The target was a DprA winged helix domain-containing protein from an Acidobacteriota bacterium. Its binding site was a largely hydrophobic helical surface and the loops beside it.

Target sequence: MTNNGSRNGQSWARLEAYLASLHPGDVITVNDTIENTDLAPETVHIVLAALTKANLFERSGDRFTRRSAISL

Starting antibody Fv: VH: EVQLLESGGGVVQPGGSLRLSCAASGFTIKNSEMNWVRQAPGRGLEWVSAIESNNDEYYYADSVKGRFTISRDNSKNTLYLQMNSLRAEDTAVYYCAKDPDKNKYIYLLDSMGYWGQGTLVTVSS VL: DIVMTQSPLSLPVTPGEPASISCRSSQSPVSQLGDLFRDWYLQKPGQSPQLLIYLRFITASGVPDRFSGSGSGTDFTLKISRVEAEDVGVYYCMQSLEDPRTFGQGTRLEIK

Predicted starting complex, target first:
């Protein structure tokens, strides 16, 4: 991913890699994402919320389930 | 409360120089992504420059590269835009802007959540 | 540079009715994360711009729930479920997928 406005490209790259490693049906949490990306909790909350609205995840409480069909 | 107050605008001849200031309060400028955005009279918004938190990296639109320099003075909690070799097309209201993250980590937020009132720069002969 | 094209450029609306503003970018995102780098801003008459929506879908602090973002890929949309008189102004979309960050040309929303 290229984002010239990003302060820390490593954190963004880690998030890209983490998301790419997920398979349909995988369940993750905010804590899982923090552990795999070293991002701040508030940043992770916001990004996972946006990705859920983008239909990458289905959210139930604190669990985000990777959806099987994604349309960009 | 986050506040941004631009100053230093004025009238200058083509080829001249001007330094804009943006005094920040309610947050620590060192920990924020800061931007300059301009708006020519009657026109839309144009991003000009950004400086990432902790002064690590600087970015410029092609139209201003080599002429404008973004910087900040953390001891004064102030952002600057040094504008050299000014041209008529640089005439605009210049806004400073901060990312939307009040007091937190900034690393993924390139959005402009807080804006100053703007300062007018007029380049004319 | 990524060109952002807004439609419509002028939008007269009756108070209480919904409104929708579209933005199209000249380049496609190549990742789901990159697809999120879309913002909406409002500039009310005589005021500085204000952030409405960022990360394509996230409502900024203090922005009413009647504003929402939608769309994917090159197309993204700002929706206002019920226009109020205070919503008058010029709306700009923006991308931050790559530098230079670029804005759309603006959509003027007016009460008819």
């Amino acid at each position: 991913m290229t984002n010239n406005g990003s302060r820390n490209g490593q954190s963004w790259a880690r998030l890209e890699a983490y998301l790419a490693s997920l398979h349909p049906g995988d369940v993750i949490t905010v804590n899982d994402t923090i552990e795999n990306t070293d991002l701040a909790p508030e940043t992770v909350h916001i990004v996972l919320a946006a990705l859920t609205k983008a239909n990458l995840f289905e959210r139930s409480g604190d669990r985000f389930t990777r959806r099987s069909a994604i349309s960009l | 409360e986050v506040q941004l107050l631009e100053s230093g605008g004025g009238v200058v001849q083509p080829g001249g120089s001007l330094r804009l200031s943006c005094a920040a309060s309610g947050f620590t400028i060192k920990n924020s992504e800061m931007n300059w955005v301009r708006q020519a009279p009657g026109r839309g918004l144009e991003w000009v420059s950004a400086i990432e938190s902790n002064n690590d990296e600087y970015y410029y639109a092609d139209s201003v590269k080599g002429r404008f320099t973004i910087s900040r003075d953390n001891s004064k909690n102030t952002l600057y835009l040094q504008m050299n070799s000014l041209r008529a097309e640089d005439t605009a209201v210049y806004y400073c802007a901060k990312d939307p993250d009040k007091n937190k980590y900034i690393y993924l937020l390139d959005s402009m959540g807080y804006w100053g009132q703007g300062t007018l720069v007029t380049v004319s002969s | 540079d990524i060109v952002m094209t807004q439609s419509p450029l002028s939008l007269p609306v009756t108070p209480g009715e919904p409104a929708s503003i579209s933005c199209r970018s000249s380049q496609s995102p190549v990742s789901q994360l990159g697809d999120l780098f879309r913002d909406w801003y409002l500039q009310k008459p005589g005021q500085s711009p204000q952030l409405l929506i960022y990360l394509r879908f996230i409502t900024a602090s203090g922005v009413p729930d009647r504003f929402s973002g939608s769309g994917s890929g090159t197309d993204f949309t700002l929706k206002i479920s019920r226009v109020e008189a205070e919503d008058v102004g010029v709306y700009y979309c923006m991308q931050s997928l790559e530098d230079p960050r670029t804005f759309g040309q603006g959509t003027r929303l007016e009460i008819k």

Every structure and binding effect described here was predicted by computer, not measured. Heavy- and light-chain residues carry H: and L:, target residues have no prefix, and numbering is sequential along each chain. Each variant was made from the template, the best design so far.

## Variant 1

H:Leu108Ile, L:Phe37Trp and L:Tyr54Gly replaced two residues resting against Trp12 and a tyrosine grazing Ile46. Predicted binding was far weaker than the template's. No reliable pose emerged, so contacts could not explain the loss.

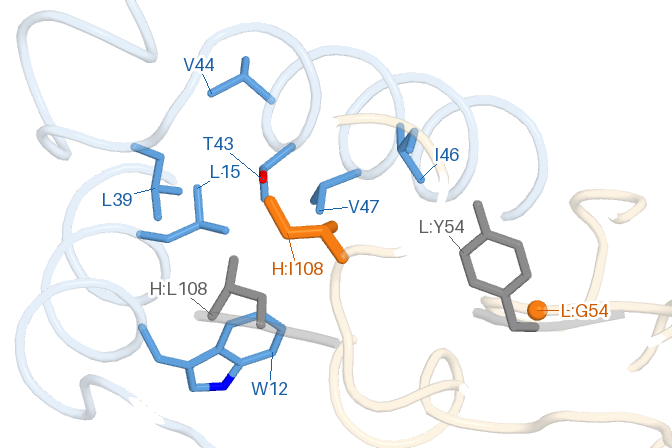
H:Leu108Ile and L:Tyr54Gly overlaid on the template's pose near Trp12, Leu39 and Ile46, with old side chains gray, new ones orange and target residues blue. Only one of the repeated predictions is pictured each time, with dashes for its possible hydrogen bonds; some don't hold up in repeat predictions, and the text doesn't count them.

## Variant 2

H:Leu109Ile and L:Arg101Phe changed residues without stable contacts, while L:Phe57Tyr altered a ring lying against Ala50, Lys53 and Ala54. Modelled binding was judged better, and this became the template.

H:Ile109 reached Ile46, L:Phe101 leaned on Arg7, and L:Tyr57 kept the old ring's partners. Added packing and the removal of a positive charge near Arg7 may both have helped.

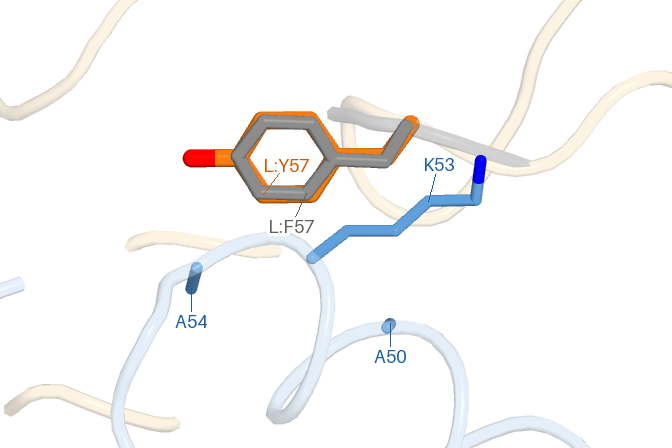
L:Phe57Tyr beside Ala50, Lys53 and Ala54.

## Variant 3

H:Tyr59Trp replaced a hydrogen-bond partner of Ser6 and Arg7, H:Leu108Trp a leucine against Asn8, Ser11, Trp12 and Leu15, and L:Gln32Met a neighbor of Leu56. Predicted binding went down.

L:Met32 added hydrophobic contacts, but H:Trp59 lost the hydrogen bonds and H:Trp108 left Trp12, reaching Thr43 and Val47. Those losses may have outweighed the new packing.

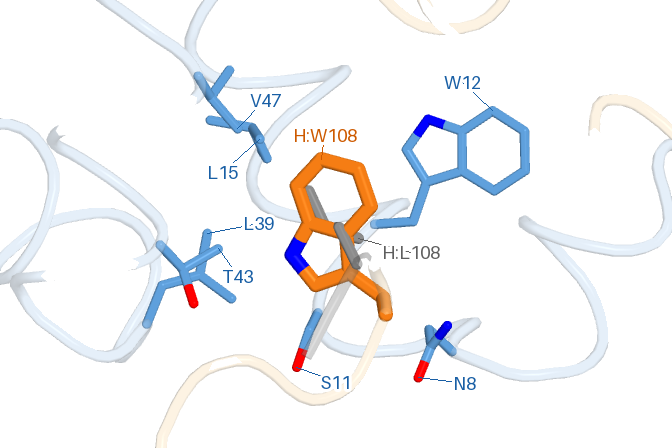
H:Leu108Trp among Trp12, Leu15, Thr43 and Val47.

## Variant 4

L:Gly34Leu and L:Glu98Asp changed residues brushing Trp12 and Met1, respectively, while L:Asp99Asn replaced a salt-bridge partner of Arg7. The computed verdict was steady binding.

Arg7 lost its bridges to both L:Asp99 and H:Glu33. New packing between H:Ile109 and Trp12 possibly compensated.

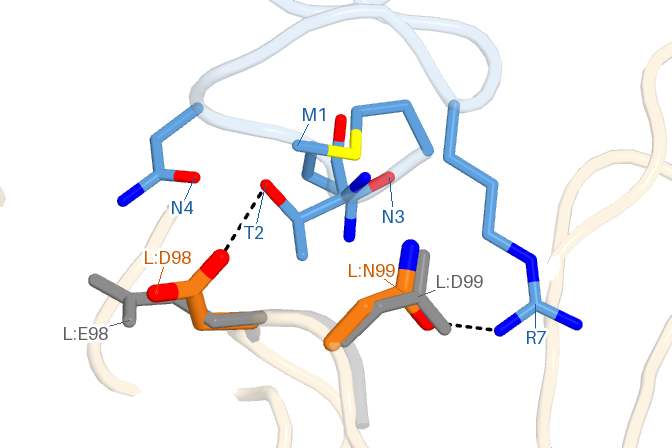
L:Asp99Asn and L:Glu98Asp near Met1, Thr2 and Arg7.

## Variant 5

H:Tyr107Trp changed a ring grazing Asn8, H:Leu108His replaced the leucine against Trp12, and L:Tyr57Phe reverted the ring beside Lys53. This form was predicted to perform on a par with the template.

H:Trp107 met Glu42, Thr43 and Ile46, while H:His108 stayed on Trp12 and added a backbone hydrogen bond. L:Phe57 still touched Lys53 and Ala54, suggesting the tyrosine hydroxyl was dispensable.

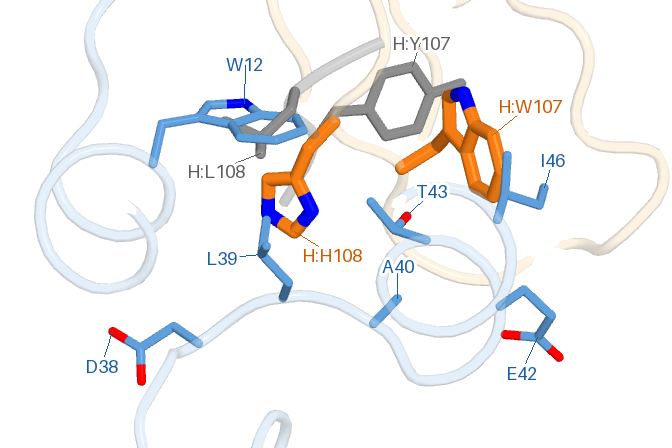
H:Leu108His and H:Tyr107Trp with Trp12, Leu39, Glu42, Thr43 and Ile46.

## Variant 6

H:Tyr107Asn replaced the ring skimming Asn8, and L:Phe101Gln the ring against Arg7. The predicted outcome was a gain, and both substitutions entered the template.

H:Asn107 hydrogen-bonded to Thr43 and the backbone of Asp38 and Ala40, while nestling against Leu39. L:Gln101 only brushed Arg7, which lost its L:Asp99 salt bridge but gained a hydrogen bond with H:Asn35. A compact amide suits exposed backbone, making the H:Asn107 network a plausible explanation, though neither substitution was tested alone.

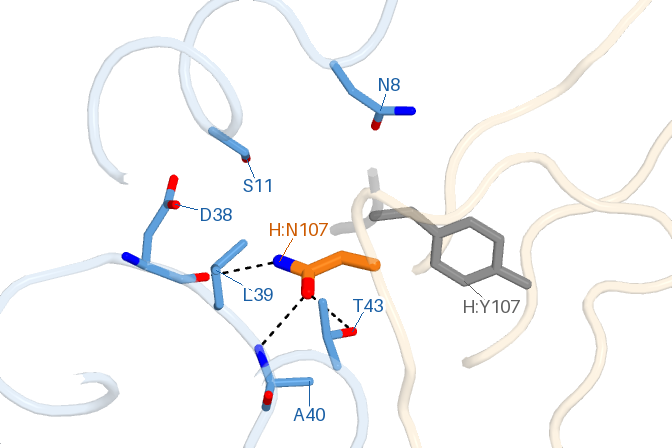
H:Tyr107Asn beside Asp38, Leu39, Ala40 and Thr43.

## Variant 7

H:Ser53Ala changed a residue without lasting contacts, L:Gln32Pro a hydrogen-bond partner of Ala54's backbone, and L:Gly34Arg a glycine grazing Trp12. Predicted binding was equivalent to the template's.

L:Arg34 formed a salt bridge with Glu16, but the pose shifted and H:Lys104 lost its bridge to Glu42. The gains and losses apparently cancelled.

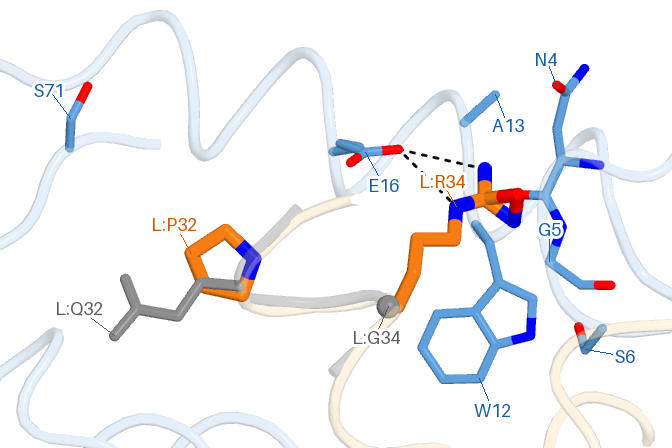
L:Gly34Arg and L:Gln32Pro with Asn4, Trp12 and Glu16.

## Variant 8

H:Asn35Arg replaced a hydrogen-bond partner of Arg7, L:Leu33Phe a leucine against Trp12, Leu15 and Glu16, and L:Leu55Tyr one against Ile46, Val47 and Ala50. Modelled binding was judged equivalent.

L:Phe33 contacted Trp12, Leu19, Leu51 and Leu56, and L:Tyr55 kept the leucine's partners. Both patches seemed to accept rings, though repulsion between H:Arg35 and Arg7 could have masked a benefit.

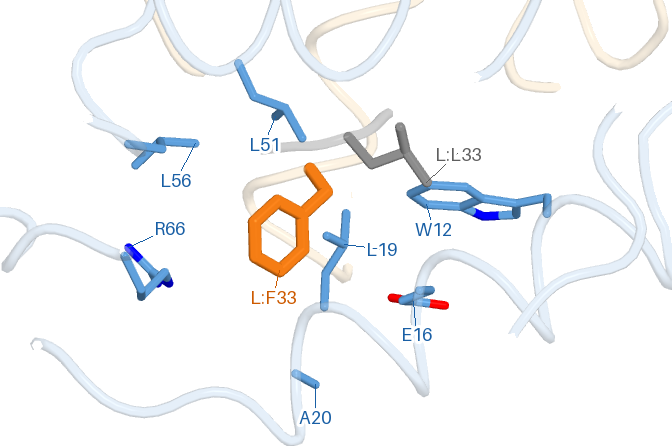
L:Leu33Phe among Trp12, Leu19, Leu51 and Leu56.

## Variant 9

H:Glu52Ser changed a residue brushing Arg7 and Asn8, H:Asp101Glu an acid near Glu42, and H:Asn107Gln the amide bonded to Asp38, Ala40 and Thr43. Computed binding stayed flat.

H:Ser52 made no lasting contact, and H:Glu101 still faced a like charge. H:Gln107 kept hydrogen bonds to Ala40 and Thr43, perhaps preserving enough of the network.

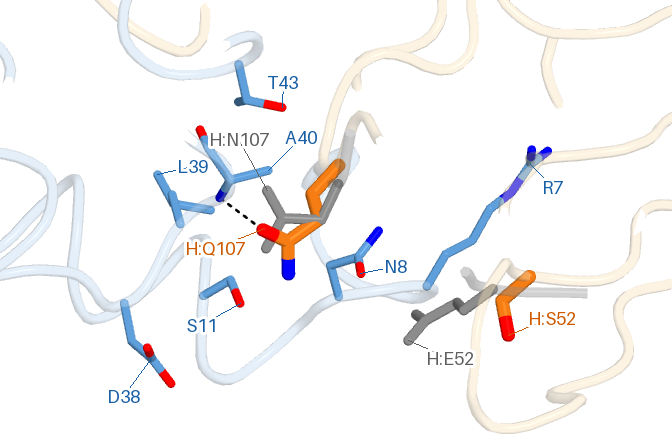
H:Asn107Gln and H:Glu52Ser with Arg7, Asp38, Ala40 and Thr43.

## Variant 10

L:Tyr54Glu replaced a framework ring against Ile46, while L:Leu97Arg and L:Glu98Tyr changed residues lacking stable contacts. The predicted verdict was little change.

L:Glu54 still pressed against Ile46, and L:Arg97 reached Trp12 and formed a salt bridge with Glu16. However, Glu16 lost its hydrogen bond to L:Ser31, so it may simply have traded partners.

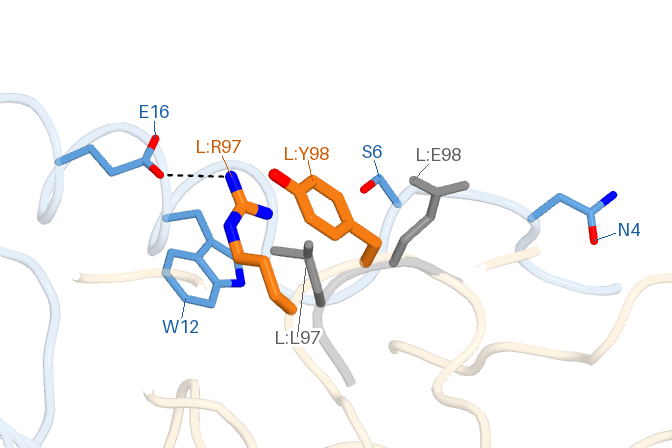
L:Leu97Arg and L:Glu98Tyr near Ser6, Trp12 and Glu16.

## Variant 11

H:Ile106Pro replaced a residue resting on Thr43, and L:Leu33Gln the leucine against Trp12, Leu15 and Glu16. This form was predicted to bind worse than the template.

H:Pro106 merely grazed Ala40, and nearby H:Lys104 and H:Tyr105 lost contacts. L:Gln33 kept Trp12 but left Leu15 and Glu16. Proline may have distorted its loop, and glutamine probably suited the hydrophobic patch poorly.

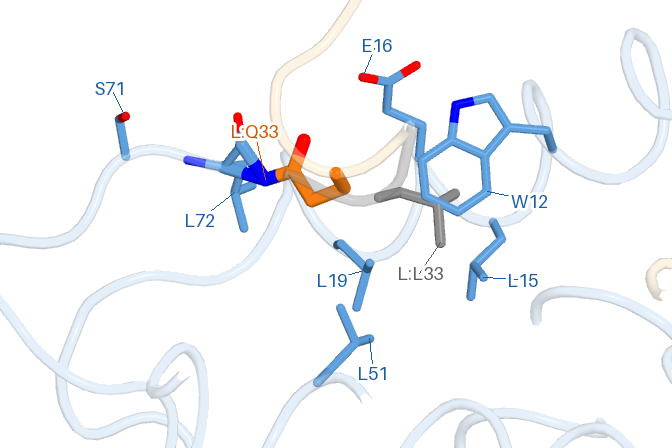
L:Leu33Gln with Trp12, Leu15, Glu16 and Leu72.

## Variant 12

H:Asp110Glu lengthened an acid bonded to Arg7 and Asn8, L:Gln32Leu replaced a partner of Ala54 and Leu56, and L:Leu33His changed the leucine beside Trp12 and Leu15. The computed outcome was a loss.

H:Glu110 kept the Arg7 salt bridge without the Asn8 bond, and L:Leu32 lost the Ala54 bond. L:His33 hydrogen-bonded to Glu16 but left Leu15, again suggesting that polarity there was a poor exchange for packing.

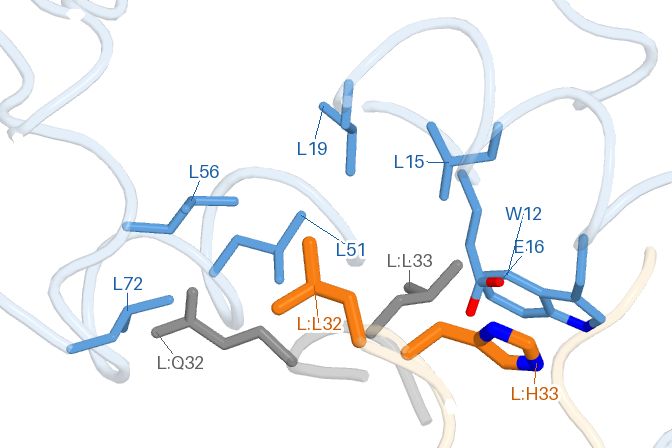
L:Leu33His and L:Gln32Leu among Trp12, Glu16, Leu19 and Leu56.

## Variant 13

H:Ala50Asp and L:Asp99Ala changed two partners of Arg7, while L:Phe37Val shrank a residue against Trp12. Predicted binding roughly matched the template's.

H:Asp50 formed a salt bridge with Arg7, L:Ala99 lost the bond to Arg7's backbone, and L:Val37 still reached Trp12. Lost hydrogen bonds, including that of H:Asn35, may have offset the new bridge.

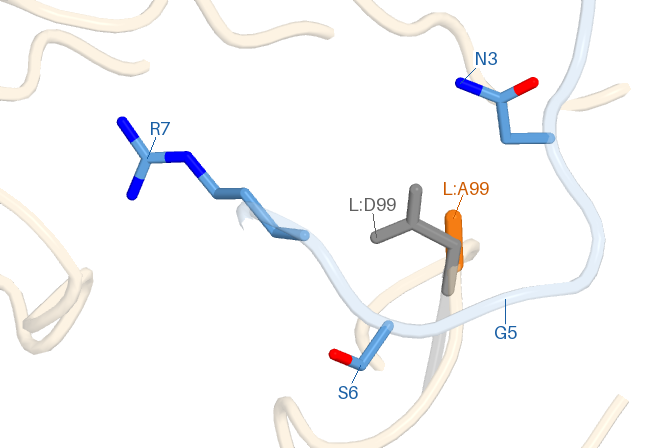
L:Asp99Ala near Asn3, Gly5, Ser6 and Arg7.

## Variant 14

H:Tyr59Asn and L:Tyr54Gln replaced rings lying against Arg7 and Ile46, respectively. Modelled binding was judged worse.

H:Asn59 only skimmed Thr2, L:Gln54 scarcely reached Ile46, and H:Lys104 lost its salt bridge to Glu42. Reduced packing was a likely cause, though the two substitutions' effects could not be separated.

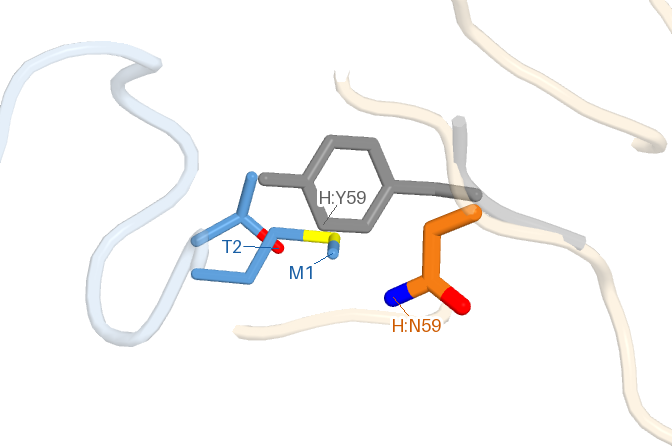
H:Tyr59Asn near Met1 and Thr2, with the template overlaid on the variant's pose.

## Variant 15

L:Gly34Tyr replaced the glycine grazing Trp12, and L:Glu98Leu an acid without stable contacts. Predicted binding stayed level.

L:Tyr34 settled against Trp12 and L:Leu98 against Ser6. Heavy-chain contacts with Arg7, Thr43 and Ile46 were lost, possibly cancelling the added packing.

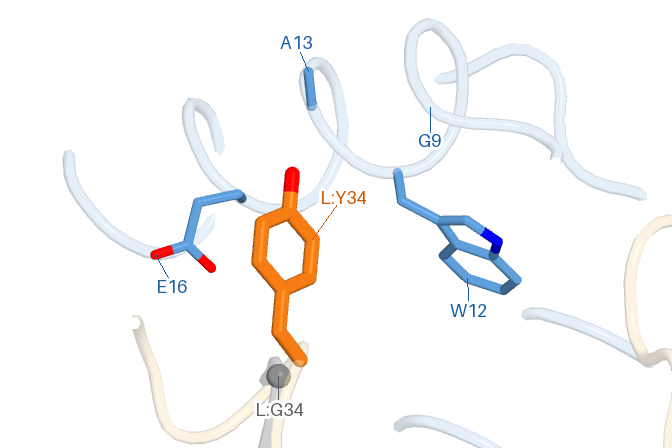
L:Gly34Tyr beside Gly9, Trp12, Ala13 and Glu16.

## The resulting design

Variant 6 was the best overall, with a confidently modelled interface and better predicted binding than the start. It carried H:Tyr107Asn, H:Leu109Ile, L:Phe57Tyr and L:Arg101Gln, the last by way of phenylalanine.

Final sequence: VH: EVQLLESGGGVVQPGGSLRLSCAASGFTIKNSEMNWVRQAPGRGLEWVSAIESNNDEYYYADSVKGRFTISRDNSKNTLYLQMNSLRAEDTAVYYCAKDPDKNKYINLIDSMGYWGQGTLVTVSS VL: DIVMTQSPLSLPVTPGEPASISCRSSQSPVSQLGDLFRDWYLQKPGQSPQLLIYLRYITASGVPDRFSGSGSGTDFTLKISRVEAEDVGVYYCMQSLEDPQTFGQGTRLEIK

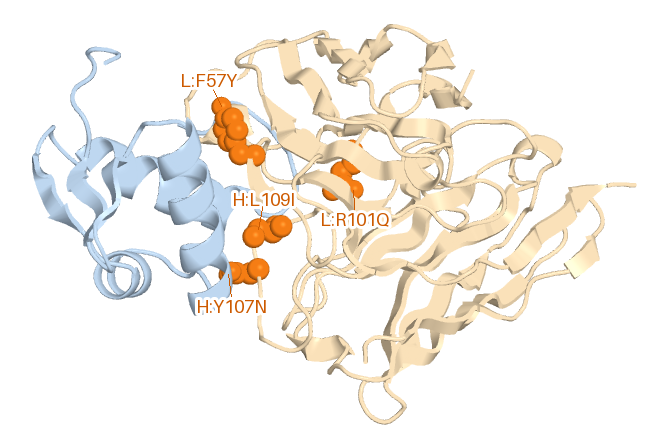
The final complex, with the target pale blue, the binder pale orange and side chains differing from the start as orange spheres.

## What this target wants

The predictions favored a third heavy-chain loop that combined hydrogen bonding with packing: an amide at H:107 for Thr43 and the backbone around Ala40, leucine at H:108 against Trp12, isoleucine at H:109 against Ile46, and aspartate at H:110 for Arg7 and Asn8. Elsewhere, they favored leucine or phenylalanine at L:33, tyrosine at H:59 against Arg7, and a side chain at L:54 that stayed packed against Ile46.

Substitutions to avoid, with the caveat that none was tested alone, included polar residues at L:33, proline at H:106, isoleucine or tryptophan at H:108, tryptophan or asparagine at H:59, and glycine or glutamine at L:54. Variants that added salt bridges to Glu16 or Arg7 lost other contacts and showed no predicted gain, so each new contact had to be weighed against what disappeared with it.